# Tuning a nanobody against a phage protein

The target, a phage protein from Staphylococcaceae: MKIKRKVQKNLPQLIEWVWKNGMRNIQYVCDNFESKSVVFNNEGKSEFSEHYSYSPEDTFTVEVEEEIDEETKLGLLLDHFINPYGQHYVGNIYQNRSINDVLEENDEMEISTNSIHLFDKETKEFILIWRDGKLVE

The starting nanobody: QVQLVESGGGLVQAGGSLRLSCAASGISSTPNHVGWYRQAPGKERELVAGIIAITGSTYYADSVKGRFTISRDNAKNTVYLQMNSLKPEDTAVYYCAARFIEDYGKAYWGQGTQVTVSS

This is the structural model for those sequences.
Amino acid sequence: MKIKRKVQKNLPQLIEWVWKNGMRNIQYVCDNFESKSVVFNNEGKSEFSEHYSYSPEDTFTVEVEEEIDEETKLGLLLDHFINPYGQHYVGNIYQNRSINDVLEENDEMEISTNSIHLFDKETKEFILIWRDGKLVE
Amino acid sequence: QVQLVESGGGLVQAGGSLRLSCAASGISSTPNHVGWYRQAPGKERELVAGIIAITGSTYYADSVKGRFTISRDNAKNTVYLQMNSLKPEDTAVYYCAARFIEDYGKAYWGQGTQVTVSS
Repeated sequence: MKIKRKVQKNLPQLIEWVWKNGMRNIQYVCDNFESKSVVFNNEGKSEFSEHYSYSPEDTFTVEVEEEIDEETKLGLLLDHFINPYGQHYVGNIYQNRSINDVLEENDEMEISTNSIHLFDKETKEFILIWRDGKLVE
Repeated sequence: QVQLVESGGGLVQAGGSLRLSCAASGISSTPNHVGWYRQAPGKERELVAGIIAITGSTYYADSVKGRFTISRDNAKNTVYLQMNSLKPEDTAVYYCAARFIEDYGKAYWGQGTQVTVSS
């Protein structure tokens, strides 16, 4: 499964990431100043806004794809579980756990896992990653 | 080492009350989710009550609803099971199980405390 997450990068990290992934014809704007940007042209070369200085504190928000499976350790997960009486609850929190870890831990507590969300700390959003016994596509 | 210790079990007359405690040591954080379980001789272990830390939600088996109350004291890192109107059918070893946000993986289980309800 691939998930999309927003990540803040400083200028060196942005350039390294863009060049490593072979990205072209794309623009990133500084988070705190929309006129300050970096363009990667059709050759993948970086072009900077002419009238601005760039500093180590400048950040650029990018969207990254991550490949995950049921064994990938993830930073923060939230479950929706079903107890032995068929009642639905939300609120078990897991740090540095995989989907399989959640399933095993819930089985140990004699509860079943209905769905799992990943919390993205950068965007403060929950991403549904597992439901009805499988990864979300 | 994280350890869970149950206490408060014993012999009680039918209609009586007991309060079980589940105290955690070896970890300073509040449990994420705590369940109370019981197992009578020759029977499978049964989840009887649970509490979810984030929401404060509690749940109960139908056989104990209205008689048992699960609660927690965050200052003492302890979870309680107040058992009222006890019946001989409540006779079992009672276990707590808990998991913690910062721990890897598995639930921690106590050793159990015997509850015996005489008729």

The site spans a stretch of target strands, including Phe81 and Tyr89 through Gln95, and a helical region bearing Glu105, Asn106 and Met109. The nanobody met it with its three binding loops (CDR1, CDR2 and CDR3) and part of its framework. Residues are numbered sequentially along each chain, not by an antibody scheme.

Every structure and binding outcome here was computed, not measured. Each trial was compared with the current lead, initially the starting nanobody.

## Trial 1: F100N

The binder's Phe100, in CDR3, only grazed target Arg97. Replacing it with asparagine was predicted to weaken binding, and the variant had no reliable pose. So marginal a contact does not explain the loss.

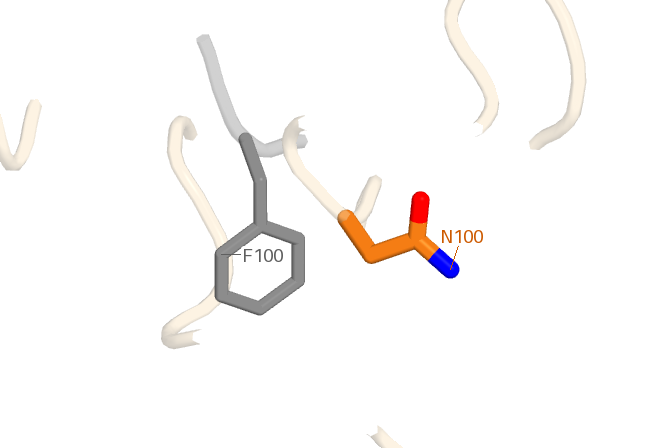
F100N, with the old side chain gray and the new one orange; target residues, blue in these close-ups, are too distant to appear here. Dashes in these pictures mark polar contacts in a single prediction; the text goes by what most predictions agree on, which may be fewer bonds.

## Trial 2: I101L

Next along CDR3, Ile101 rested against target Ile93 and Gln95. Its isomer leucine left predicted binding about the same, and the change was not kept. Leucine retained only the Ile93 contact, while the binder's Tyr104 picked up Gln95. With other contacts shifting too, gains and losses may have canceled.

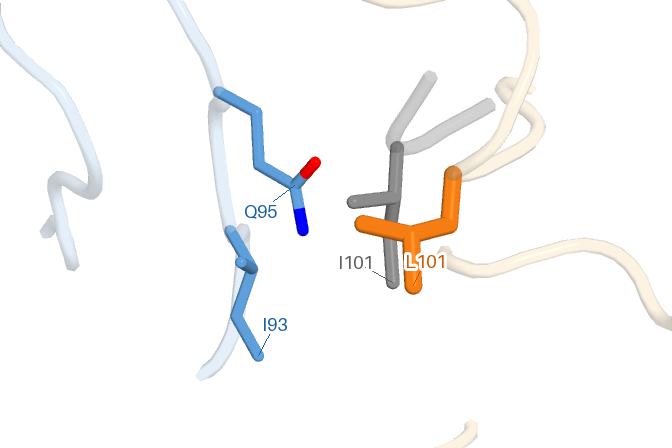
I101L beside target Ile93 and Gln95.

## Trial 3: H33V+G105D

His33 in CDR1 lay against target Phe81, Asn92 and Met109 and hydrogen-bonded to Asn92. Gly105 in CDR3 bonded through its backbone to target Glu105. Changing both was computed to be strongly unfavorable, with no dependable pose. Valine lacks histidine's reach and polar ring, and aspartate adds charge near an acidic helix, but this trial could not separate their effects.

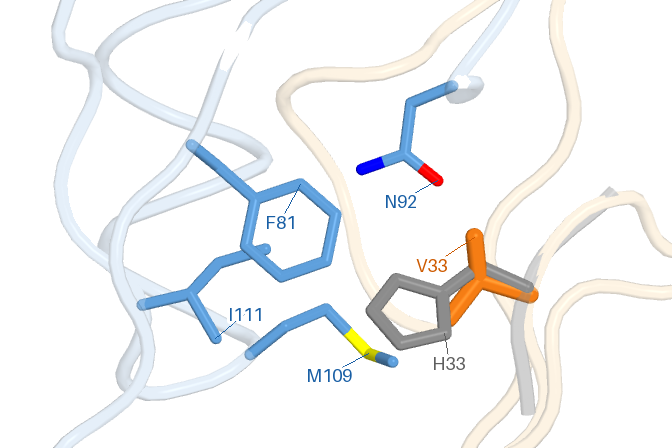
H33V laid onto the earlier design's pose, with target Phe81, Asn92, Met109 and Ile111.

## Trial 4: D103W

Asp103 in CDR3 used its backbone to hydrogen-bond with target Arg97. Tryptophan made little difference to predicted binding and was set aside. The big ring merely brushed Arg97, while the binder's Thr58 gained a backbone bond to target Tyr89. The extra bulk apparently found nothing to fill.

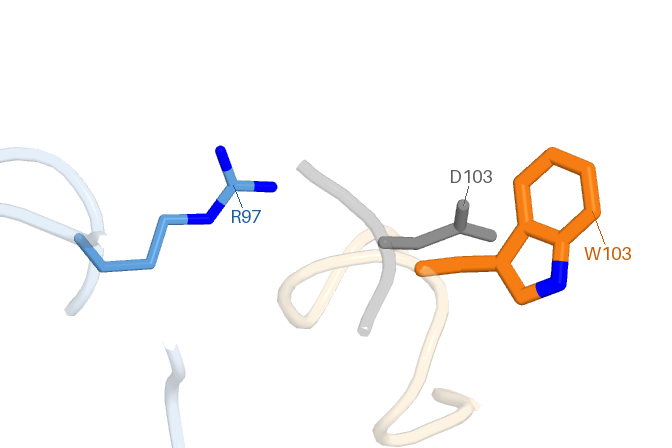
D103W near target Arg97.

## Trial 5: Y59R

Tyr59 in CDR2 nestled against target Phe81, Asn83 and Tyr89. Arginine here was predicted to weaken binding sharply, and the complex could not be modelled with confidence. A flexible, charged chain is probably a poor substitute for a flat ring on this largely aromatic patch.

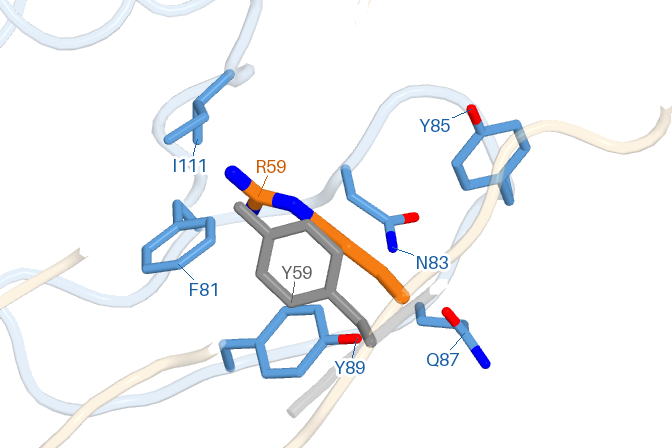
Y59R among target residues including Phe81, Asn83, Tyr85 and Tyr89.

## Trial 6: F100G+G105D

This trial changed both Phe100, at the fringe of target Arg97, and Gly105, whose backbone bonded to target Glu105. The pair was computed to be roughly neutral, so the lead stood.

Gly100 made no lasting target contact, and Asp105 only skimmed Arg97 and Glu105. The binder's Asn32 moved its hydrogen bond from the backbone of target Ile93 to that of Gly91. In this combination the phenyl ring was dispensable and the aspartate tolerated, which casts suspicion on H33V in trial 3 without proving it responsible.

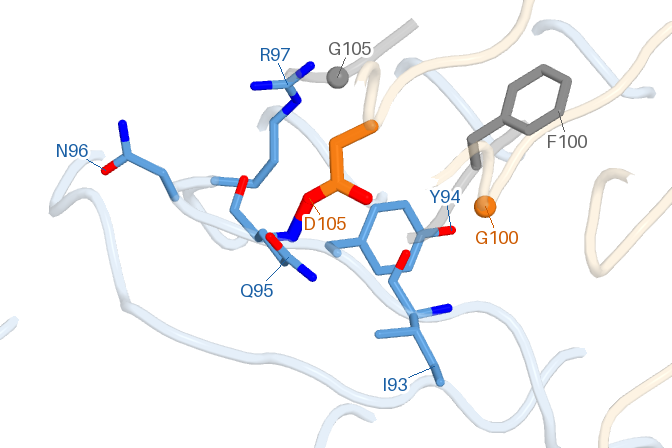
F100G+G105D, with the old binder laid onto the new pose, beside target Ile93 through Arg97.

## Trial 7: Y59L

Leucine replaced the Tyr59 ring that lay on target Phe81, Asn83 and Tyr89. The change was computed to be very unfavorable, and no trustworthy pose emerged. Hydrophobicity alone seemed insufficient, perhaps because a branched side chain cannot offer a ring's broad face.

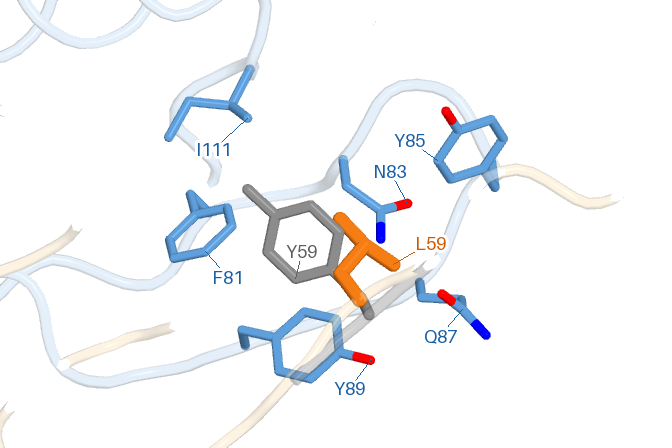
Y59L laid onto the earlier design's pose, near target Phe81, Asn83, Tyr85 and Tyr89.

## Trial 8: S57V+F100R

Ser57 in CDR2 sat against target Tyr89, while Phe100 had little contact beyond a brush with target Arg97. Together, valine and arginine were predicted to weaken binding and left the pose uncertain. Valine might crowd Tyr89, or the new arginine might repel Arg97, but neither change was tested alone.

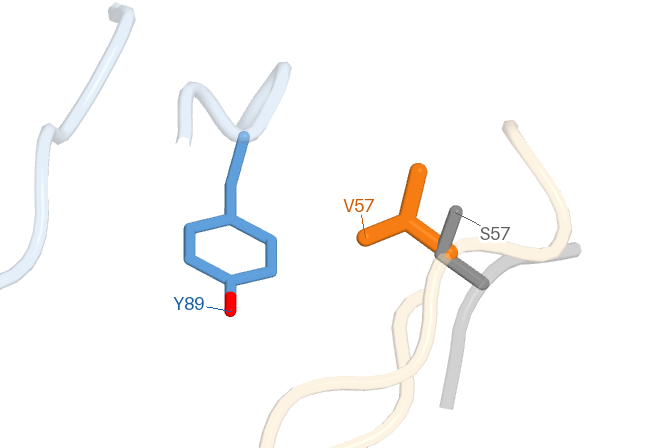
S57V beside target Tyr89.

## Trial 9: D103G

Glycine removed the side chain of Asp103, whose backbone bonded to target Arg97. This was predicted to strengthen binding, and the variant became the current lead.

Gly103 had only glancing contact with target Gln95 and Arg97, so new contacts do not account for the gain. Glycine can adopt backbone angles that are difficult for both aspartate and tryptophan, and it may have let the loop settle more comfortably.

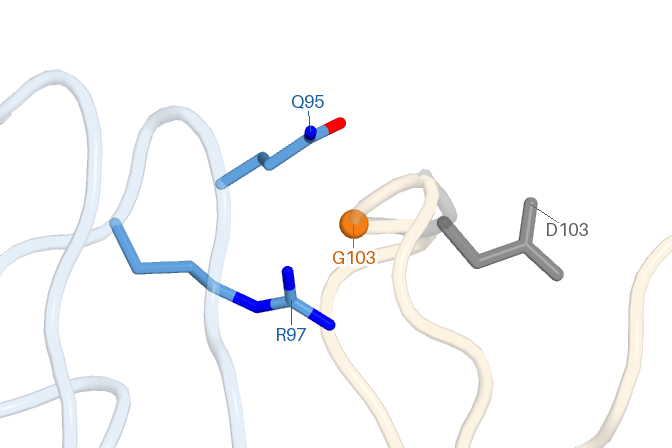
D103G near target Gln95 and Arg97.

## Trial 10: R99E

Arg99 in CDR3 hydrogen-bonded to target Tyr94 and Asn106 and pressed against Tyr94, Glu105 and Met109. Reversing its charge was computed to be highly unfavorable, with no convincing pose. Glutamate would bring a negative charge close to target Glu105, and its side chain cannot ordinarily donate hydrogen bonds.

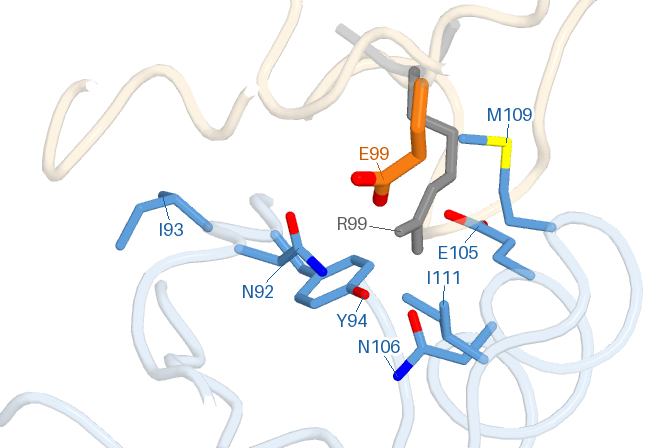
R99E laid onto the earlier design's pose, near target Tyr94, Glu105, Asn106 and Met109.

## Trial 11: Y59T

In the current lead, Tyr59 touched target Tyr85 as well as Phe81, Asn83 and Tyr89. Threonine was predicted to weaken binding severely, and its pose was unreliable. A hydroxyl on a short side chain did no more to replace tyrosine than arginine or leucine had, suggesting that the ring itself mattered.

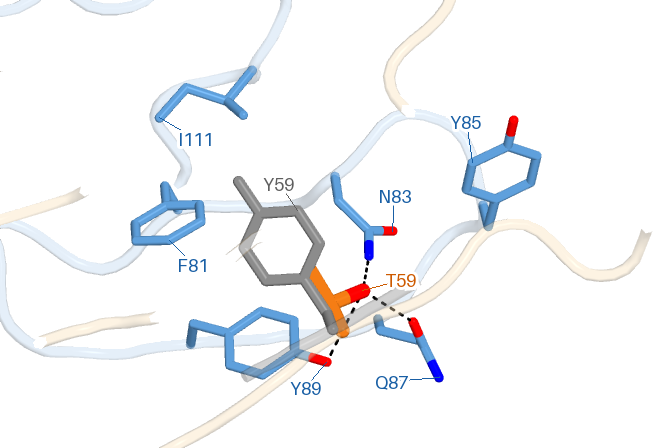
Y59T among target residues including Phe81, Asn83, Tyr85 and Tyr89.

## Trial 12: H33Y+I101V

His33 now contacted target Phe81, Asn92 and Ile111, with a hydrogen bond to Asn92, and Ile101 lay on target Ile93 and Gln95. The double change was computed to be unfavorable.

Tyr33 gave up those histidine contacts and leaned on target Met109 instead. Val101 kept Ile93 and formed a backbone-to-backbone hydrogen bond with Gln95, while the binder's Ala107 lost its backbone bond to target Glu108. The larger ring may have fitted poorly, though the pairing left the cause open.

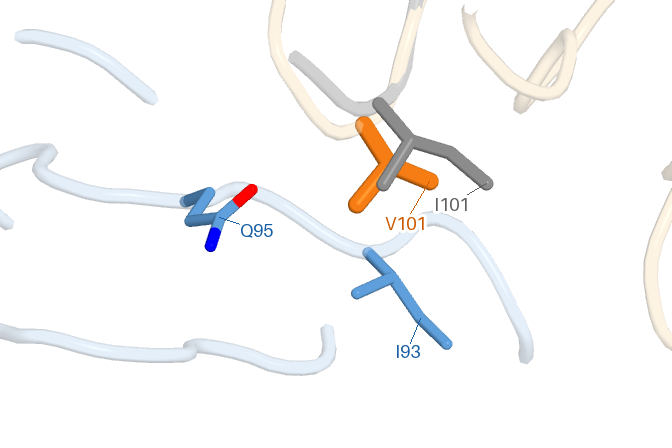
I101V beside target Ile93 and Gln95.

## Trial 13: R99Y

Tyrosine took the place of Arg99, the hydrogen-bonding partner of target Tyr94 and Asn106. It was predicted to weaken binding greatly, and the variant could not be placed with confidence. A rigid ring probably could not follow arginine's path between the target's strand and helix.

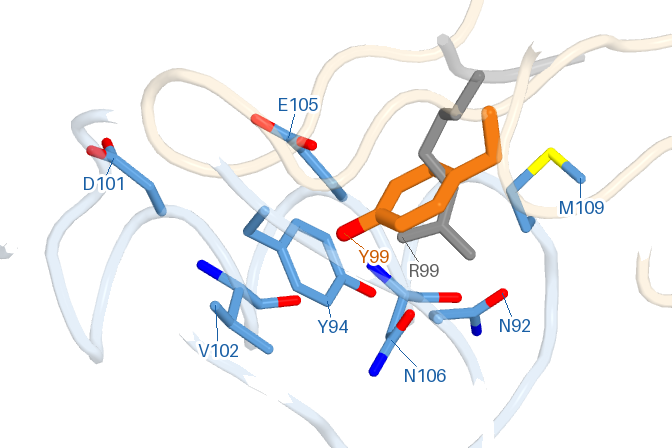
R99Y laid onto the earlier design's pose, near target Tyr94, Glu105, Asn106 and Met109.

## Trial 14: N32L

Asn32 in CDR1 sat against target Asn92 and Ile93 and hydrogen-bonded to the Ile93 backbone. Leucine, similar in size but nonpolar, was computed to be unfavorable.

Leu32 scarcely reached Ile93. The binder's His33 and Ile101 also lost their packing on target Asn92 and Ile93, respectively, and contacts farther along CDR3 rearranged. The asparagine's amide likely helped hold the binder against this strand.

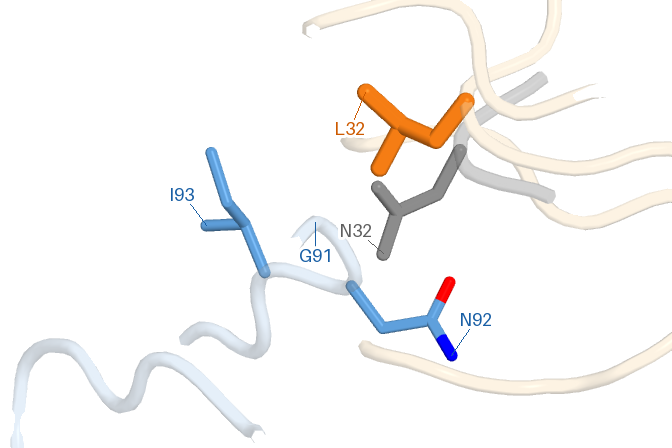
N32L beside target Gly91, Asn92 and Ile93.

## Trial 15: I101V+G105P

Ile101 rested on target Ile93 and Gln95, while Gly105 now only skirted target Arg97 and Glu105. Valine and proline together were predicted to strengthen binding, and both were carried forward.

Val101 kept both packing partners and added backbone hydrogen bonds to the Gln95 backbone and to Arg97. Pro105 settled against target Arg97, Asp101 and Glu105, although the binder's His33 lost its packing on target Asn92. The smaller valine may have let the backbones approach, while proline may have filled space and stiffened the loop. Neither was tested alone, so the credit belongs to the pair.

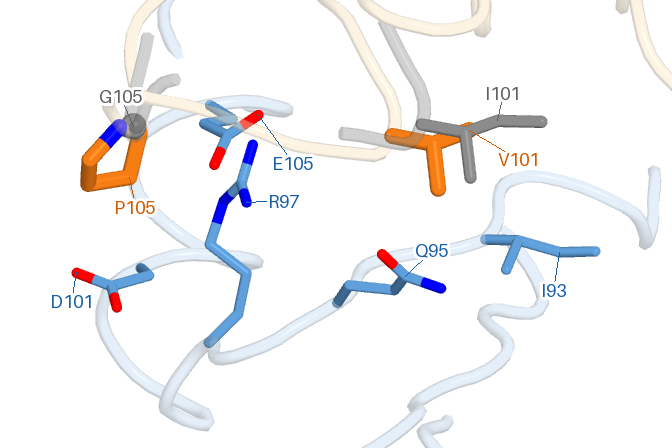
I101V+G105P with target Ile93, Gln95, Arg97, Asp101 and Glu105.

## Trial 16: K106R

Lys106 in CDR3 hovered at the edge of target Glu105 and Glu108. With arginine, predicted binding was essentially unchanged, and the lead kept its lysine. Arginine made the same faint contacts, so swapping one positive group for another seemed to offer nothing.

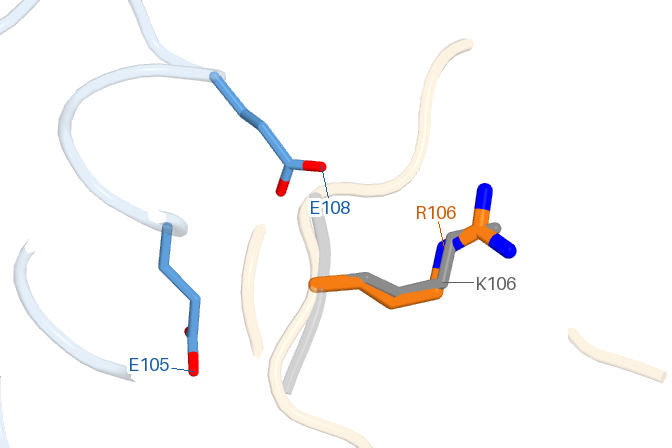
K106R near target Glu105 and Glu108.

## Trial 17: R99Q

Arg99 hydrogen-bonded to target Tyr94 and Asn106 and lay against Glu105, Asn106 and Met109. Glutamine was computed to be favorable and joined the current lead.

Gln99 preserved those hydrogen bonds and the Met109 contact, and added a hydrogen bond to Glu105. Positive charge was evidently not required. Glutamine is flexible, unlike tyrosine, and can donate hydrogen bonds, unlike charged glutamate, which may explain its fit. Those two were, however, tested on an earlier lead.

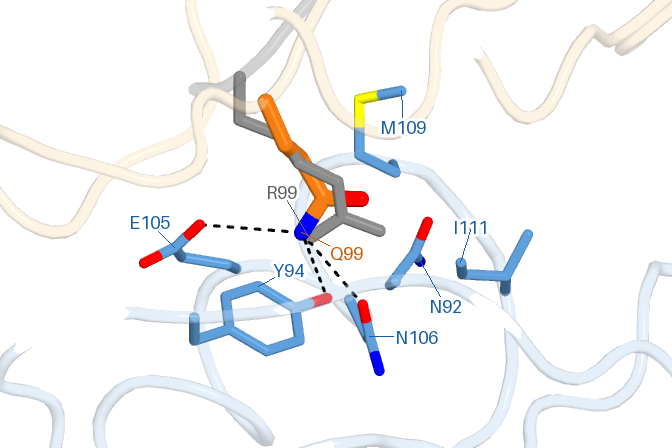
R99Q among target residues including Tyr94, Glu105, Asn106 and Met109.

## Trial 18: E102S

Glu102 in CDR3 lightly touched target Gln95 and Arg97. Serine was computed to be about neutral and was not adopted. It grazed the same residues, suggesting that the glutamate's charge contributed little.

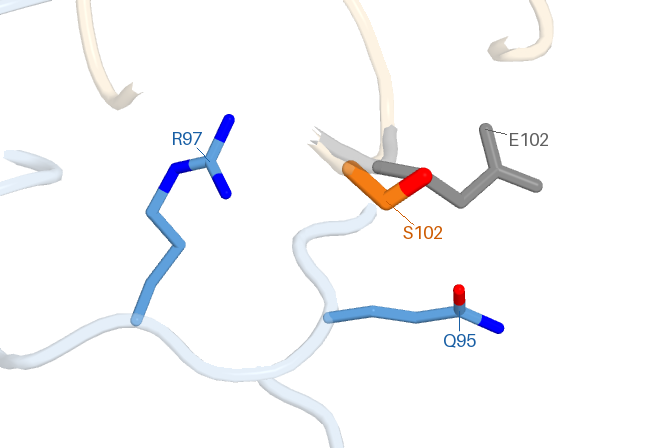
E102S near target Gln95 and Arg97.

## The best design

The best design was the lead from trial 17: QVQLVESGGGLVQAGGSLRLSCAASGISSTPNHVGWYRQAPGKERELVAGIIAITGSTYYADSVKGRFTISRDNAKNTVYLQMNSLKPEDTAVYYCAAQFVEGYPKAYWGQGTQVTVSS

It carried R99Q+I101V+D103G+G105P, all in CDR3. It was predicted to bind far more strongly than the starting nanobody, though its modelled interface was only moderately certain.

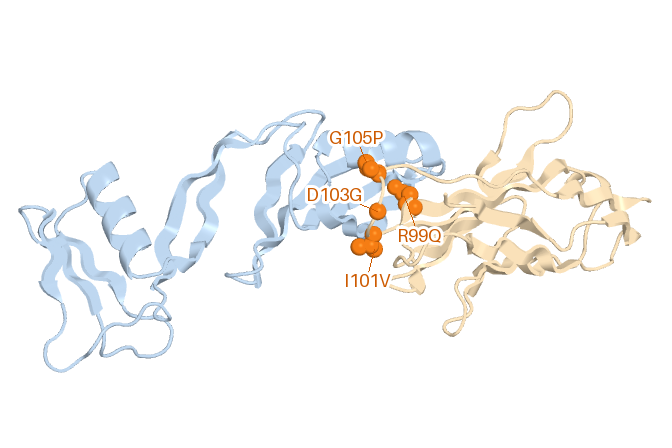
The whole final complex, with the target pale blue, the binder pale orange and side chains that differ from the start as orange spheres.

## What this target wants

The predictions favor tyrosine at binder position 59, against target Phe81, Asn83, Tyr85 and Tyr89, though other aromatics were not tried. They favor a flexible hydrogen-bond donor at 99, best of all glutamine, linking target Tyr94, Glu105 and Asn106. In CDR1, they favor asparagine at 32 for its bond to the target's Ile93 backbone and, more tentatively, histidine at 33, which was only changed alongside other residues.

Along CDR3, they favor glycine at 103 and valine at 101 paired with proline at 105, with the loop's backbone bonding to target Gln95 and Arg97. Positions 102 and 106 tolerated the changes tried. The framework also contributed, with Tyr37 on target Met109, Arg45 in a salt bridge with Glu110, and Leu47 and Ala61 near Tyr85, but these positions were never varied.

The predictions argue against non-aromatic residues at 59, an acid or a bulky ring at 99, and a nonpolar replacement at 32. They also counsel care at 100, where asparagine was computed to be unfavorable even though the original ring hardly met the target.